# Tracing a minibinder's contacts with a DUF465 protein

The target is a DUF465 domain-containing protein from Rhizobiaceae, possibly a single domain of it: MAHSLCYDVEHPASIDRMQAKGRDCHMTIEAHLATLEKKHGVLEQELHSALTQPSAQDVHIADIKRRKLRLKDEIQKIRSSTH

The starting design is a helical minibinder of 94 residues: SREKFREMIEIVREMIRYAPEEDREDLSKIVDDIERSGELKFAIYLVHIANTIAIEAVRDDLVDLLSAIARRPGPSLEEAAEALREALEALRAQ

A model of the two together, with the target as the first chain:
């Protein structure tokens, strides 16, 4: 297709429409980042809770720690990709 | 190429079936927005969505695979699509 995107309205007269299309994708990616930050916070709470329970199994704690670390790495990678 | 971009979209949509139920609608919306944009520069976010799925599935082997693609400066769509296909096949096999 010769123009920029198959969904692009043929040269929208308003800069808002072009910016809104690109902004919608960026806003969706930012919403995903917010979700990952929330999941990371939840894992932090779960880890703290598990560490205060005498019966918590080491495998469970290790799984929480692994997911938390992997999620933090992913968040950082997405942030570096958004410029 | 646009063909590989479309292939990556299809693969990640299938991978979403392995995401936690509470995440599936939101992940699908992200994929839909990326597809609607048609911009190849957003293809890398398909790898990130797949990596999120691998993280929640506690599949460290898949996280290592997908993270390596995302870490590389300018991976080809061919390489990314291949990694996504390998990840989907691994999820299907479990």

The site lies on the target's helices, roughly from M18 to K39 and from D63 to T82. It includes the basic residues K39, R66, R67, R70 and K77, the acidic E74, the polar T28 and H32, and the hydrophobic I29, L71 and I78. The binder meets it with helices 2, 3 and 4.

All structures and binding effects here are predicted by computation, with no experimental measurement behind them. Each step is compared with the reference, the best design up to that point.

## Step 1: D64S

Binder D64, on helix 4, forms a salt bridge with target R70. With serine in its place, the modelled interaction is essentially unchanged, and the starting design remains the reference. S64 only grazes R70, and binder D60 also loses its bridge to that arginine, while binder Y45 gains a hydrogen bond to the target's T82 backbone. The ion pair seems dispensable, perhaps because water competes well for surface charges.

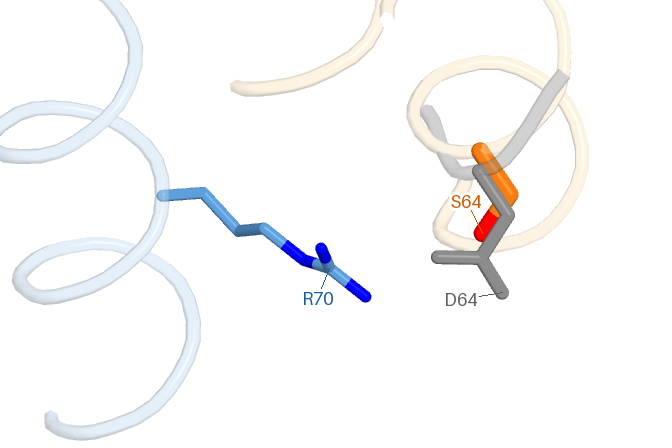
D64S beside target R70, with the old side chain in gray, the new one in orange and the target residue in blue. The close-ups each come from a single predicted structure, whose polar contacts are dashed; the text follows the consensus of the predictions, so the two can differ.

## Step 2: E39R and E56K

Binder E39 lies in a loop without a lasting target contact, while E56, on helix 3, pairs with target R67. The calculation strongly disfavors the double substitution, and it is dropped. The complex cannot be placed reliably, so no new contacts can be read. Two charge reversals may make the binder too positive for this basic site, but neither can be blamed individually.

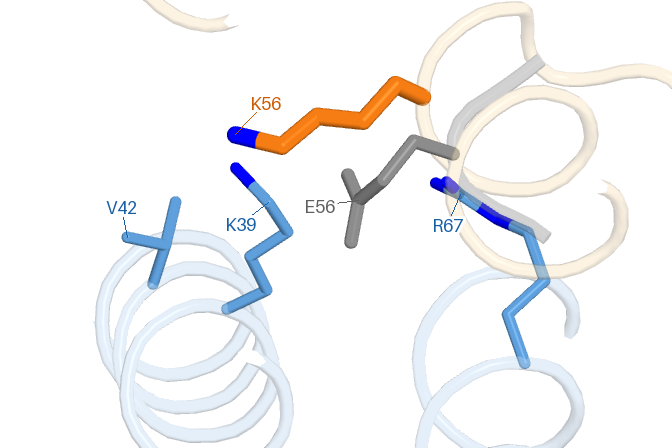
E56K with target K39, V42 and R67.

## Step 3: V58E and R71E

Binder V58, in a loop, brushes target D63 and R67, and binder R71, on helix 4, sits near the similarly charged target K77. The modelled interaction gets stronger, and this variant becomes the reference. E71 packs against K77 and forms a salt bridge with it, and binder D60 now rests against target R70. E58 lands near target D63, another acid. Turning repulsion into attraction at position 71 is the likelier explanation, although the substitutions are not tested separately.

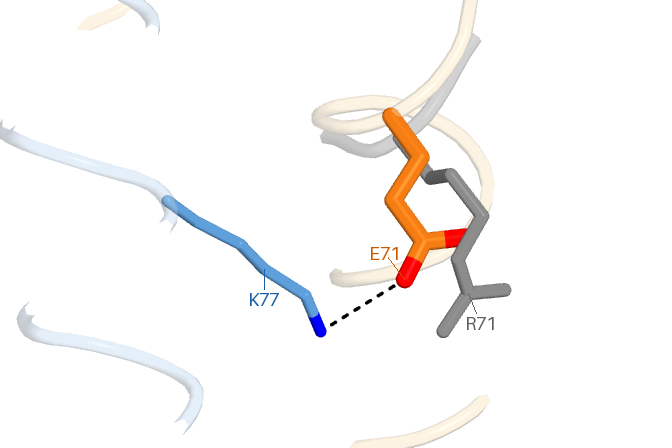
R71E next to target K77.

## Step 4: D26E and I30V

On binder helix 2, D26 has no persistent partner, and I30 lies against target T28 and H32. The calculation favors the pair, and both join the reference. The longer E26 reaches target H32 and T35, packing and hydrogen bonding with each, while the smaller V30 keeps only T28. Binder D33 regains packing on T28 that it lost in step 3. Helix 2 may fit better with this redistribution of bulk, but the gain cannot be assigned to either substitution.

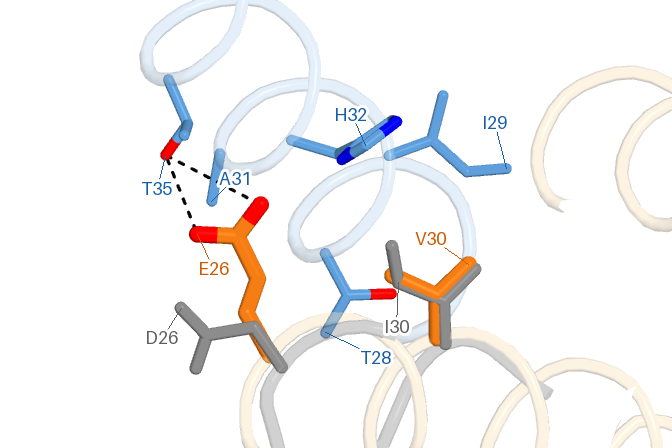
I30V and D26E with target T28, I29, A31, H32 and T35.

## Step 5: D33T and A50G

Binder D33, on helix 2, packs against target C25 and T28 and hydrogen bonds to T28. A50, on helix 3, has no regular contact with the target. Together the substitutions strengthen the modelled interaction and are carried forward. T33 packs against target D24 as well as C25 and T28, while G50 stays out of contact. Hydrogen bonds from binder E26 to target H32 and from binder S67 to target K77 disappear. A neutral threonine plausibly suits the neighborhood of acidic D24 better than aspartate does, though G50 may contribute indirectly.

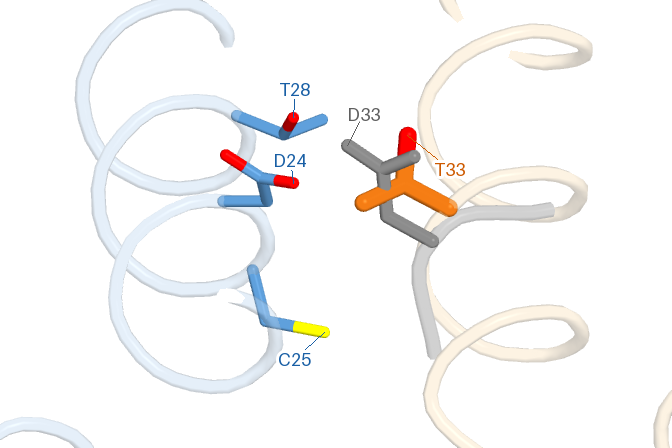
D33T with target D24, C25 and T28.

## Step 6: E26N and D64G

Binder E26 now packs and hydrogen bonds with target T35, and D64 still bridges to target R70. Replacing both makes little difference to the modelled interaction, so the reference stays. Neither N26 nor G64 holds a target contact, and binder Y45 slips away from target S81 and the T82 backbone. Position 64 again looks tolerant, and the link to T35 appears optional too.

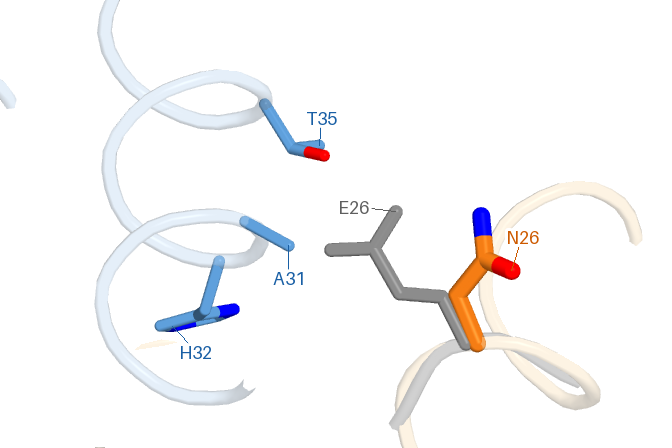
E26N near target A31, H32 and T35.

## Step 7: K4E

Binder K4 is on helix 1 and makes no sustained contact with the target. The calculation is indifferent to the charge reversal, which is not kept. E4 also has no partner, suggesting that extra negative charge does little this far from the site.

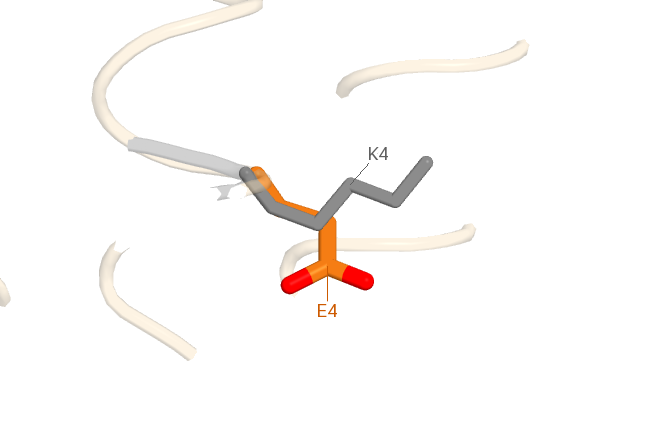
K4E, with no target residue near enough to be drawn.

## Step 8: R36E and E56R

Binder R36, on helix 2, just reaches target K21. In the current reference, binder E56 packs and forms a salt bridge with target K39. The modelled interaction holds about level, and neither substitution is retained. E36 remains marginal to K21, and R56 packs against K39 despite their matching charges. Binder E26 recovers its contacts with target H32 but loses its hydrogen bond to T35, and binder I44 meets target S81.

A positive residue at 56 is therefore tolerated here. These two reversals cancel in net charge, unlike those of step 2, which may explain the difference.

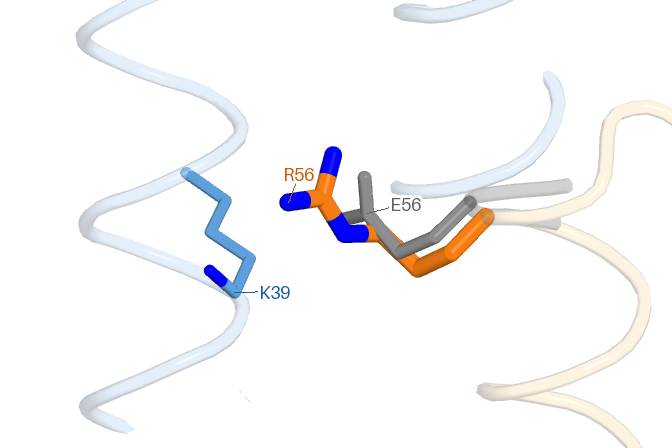
E56R beside target K39.

## Step 9: H48Y and T52L

Both positions lie on binder helix 3. H48 hydrogen bonds to target E74 and S81 and packs against E74, K77 and I78, while T52 packs and hydrogen bonds with target H32. The modelled interaction gets much weaker, and the pair is discarded. No dependable binding arrangement emerges. Leucine lacks the hydroxyl that bonds to H32, and two larger side chains may crowd the middle of the interface, but this step cannot separate their effects.

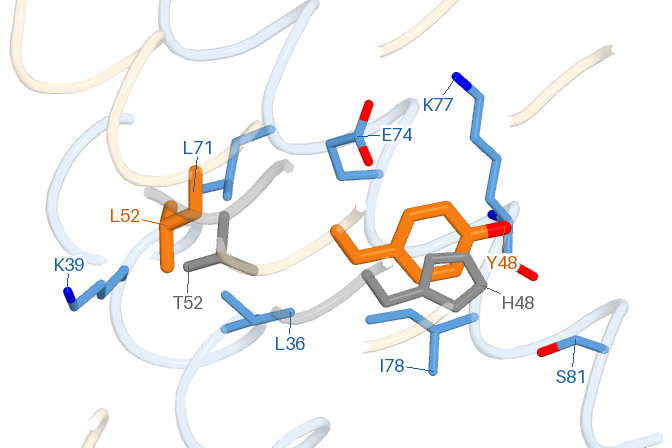
H48Y and T52L with target L36, K39, L71, E74, K77, I78 and S81.

## Step 10: Y45S and I49M

Also on helix 3, binder Y45 packs against target I29, S81 and T82 and hydrogen bonds to the backbone of the latter two. Binder I49 rests on target H32. This variant is disfavored by the calculation and set aside. S45 hardly reaches I29, M49 makes only glancing contact with H32, and binder H48 loses its hydrogen bond to target S81. Gains elsewhere, including binder F42 against I29, do not make up the difference. Lost packing is the probable cause, with each substitution's share unresolved.

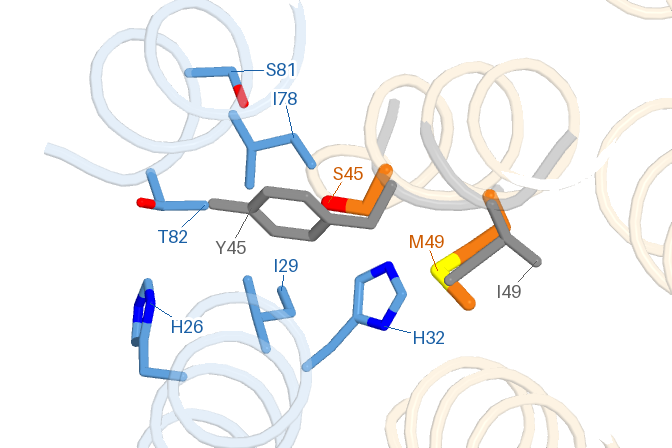
Y45S and I49M with target H26, I29, H32, I78, S81 and T82.

## Step 11: E26N

This time binder E26, the partner of target T35, is replaced alone. The modelled interaction is about the same, leaving the reference in place. N26 has no stable contact, binder V30 comes off target T28, and binder Y45 loses its hydrogen bonds to the target backbone. This agrees with step 6 and cautions against crediting the gain in step 4 to E26's contacts alone.

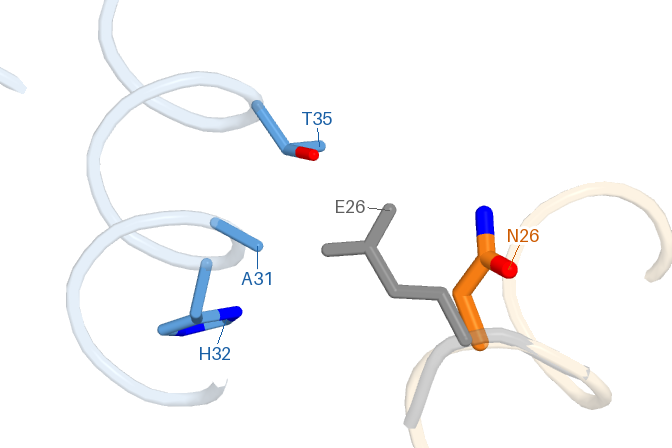
The single substitution E26N with target A31, H32 and T35.

## Step 12: A80M

Binder A80 sits on helix 5, with no enduring target contact. The calculation neither favors nor disfavors methionine, so alanine stays. M80 does not engage the target either, and its added hydrophobic surface presumably has nothing there to cover.

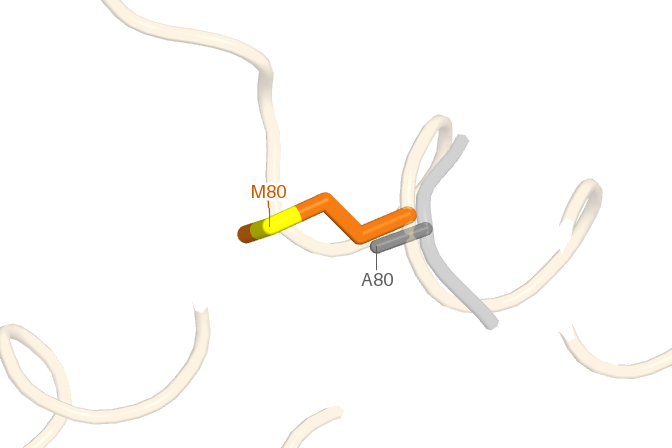
A80M, with no target residue within drawing range.

## Step 13: H48Y

Binder H48, which contacts target E74, K77, I78 and S81, now changes without T52L. There is no appreciable shift in the modelled interaction, and histidine is retained. Y48 gives up E74 but packs against K77, I78 and S81, with hydrogen bonds to S81 and the K77 backbone. Binder Y45 moves from S81 toward target C25 and H26. Either polar ring appears to fit, so the large loss in step 9 points to T52L, alone or in combination with Y48.

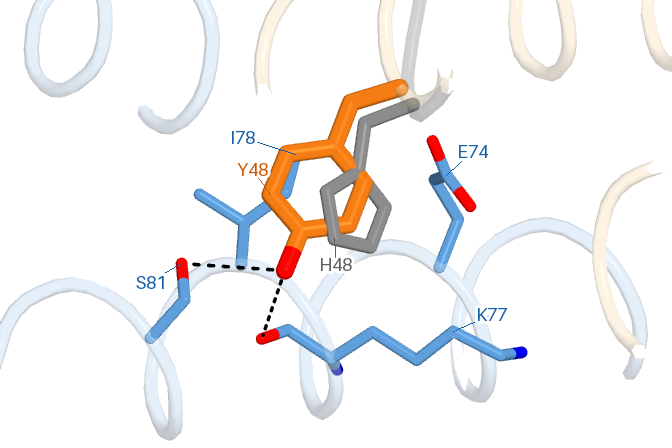
H48Y with target E74, K77, I78 and S81.

## Step 14: I34T

Binder I34, on helix 2, only skims target C25. Threonine makes the modelled interaction stronger and enters the reference. T34 is just as peripheral, so its own contacts do not explain the result. Elsewhere, binder E26 re-engages target H32 and binder V30 reaches target I29, while binder Y45 loses S81 and its hydrogen bond to the T82 backbone. The smaller side chain may let helix 2 settle differently.

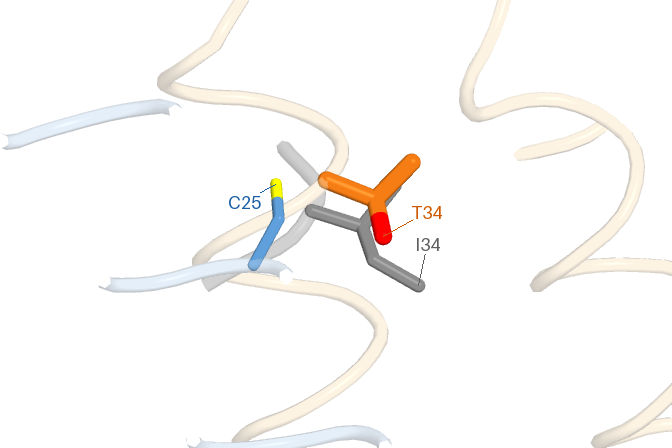
I34T near target C25.

## Step 15: K29Y and S67K

Binder K29, on helix 2, lightly touches target T28, and binder S67, on helix 4, does the same with target K77. With both replaced, the modelled interaction gets weaker, and the reference is unchanged. Y29 packs against T28, but binder V30 loses target I29 and binder T33 loses target D24 and C25. K67 forms a salt bridge with target D73 while approaching the positive R70. Displacement of helix 2, charge repulsion or both could outweigh the new contacts.

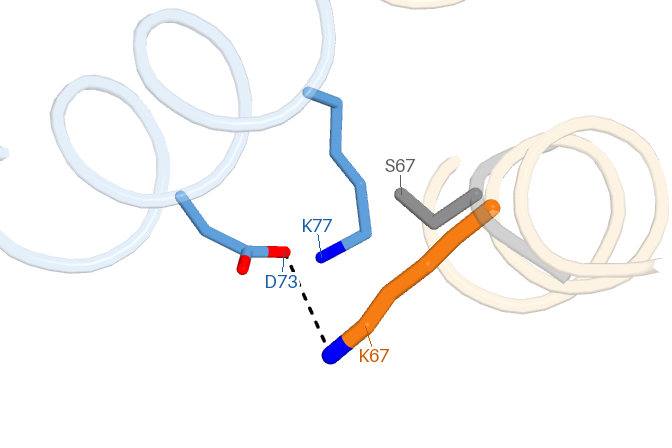
S67K with target D73 and K77.

## Step 16: A70I

Binder A70, on helix 4, is at the edge of contact with target K77. Isoleucine leaves the modelled interaction roughly where it was and is not adopted. I70 packs against K77 and binder H48 against target S81, but binder E26 loses its hydrogen bond to target H32 and its packing on T35. More contact with a flexible lysine apparently offers little net benefit.

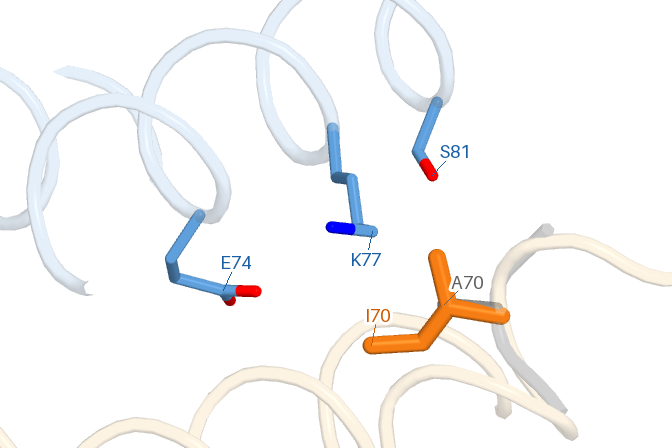
A70I with target E74, K77 and S81.

## The final design

The best design overall is the reference from step 14, carrying D26E, I30V, D33T, I34T, A50G, V58E and R71E. Its interface is predicted with confidence, and the calculation favors it over the start by a large margin.

Final sequence: SREKFREMIEIVREMIRYAPEEDREELSKVVDTTERSGELKFAIYLVHIGNTIAIEAERDDLVDLLSAIAERPGPSLEEAAEALREALEALRAQ

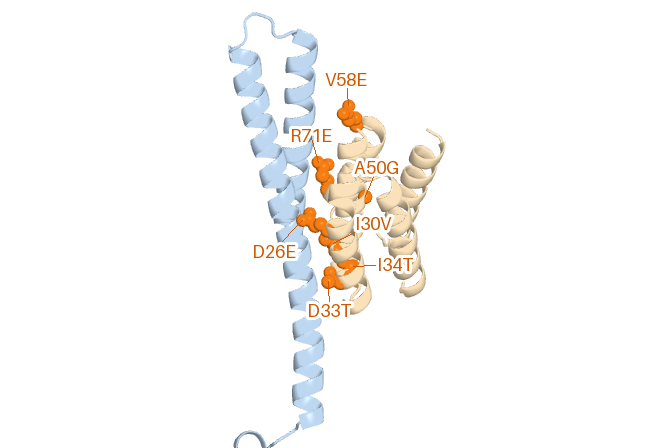
The final complex, with the target in pale blue, the binder in pale orange and side chains that differ from the start as orange spheres.

## What the target wants

The predictions favor an interface built around binder helix 3. They point to a large aromatic at 45 against target C25, I29 and T82, a polar ring at 48 (histidine or tyrosine) over K77 and I78, and isoleucine at 49 with a small hydrogen-bonding threonine at 52 against H32. The evidence for 45, 49 and 52 comes from paired substitutions. Binder F42, N51 and I55 extend this surface in the models but are never varied.

On helix 2, the favored designs have compact side chains, V30, T33 and T34, near the target's D24 to I29 stretch. On helix 4, they have an acid at 71 facing target K77, and D60 and V63 remain against target R70. The polar contacts made by binder positions 26, 56 and 64 appear replaceable, and the changes tried at 4, 70 and 80 bring no predicted gain.

The calculations argue against stripping packing from 45 and 49, enlarging 48 and 52 together, making both 39 and 56 positive, or combining bulk at 29 with a lysine at 67, close to target R70.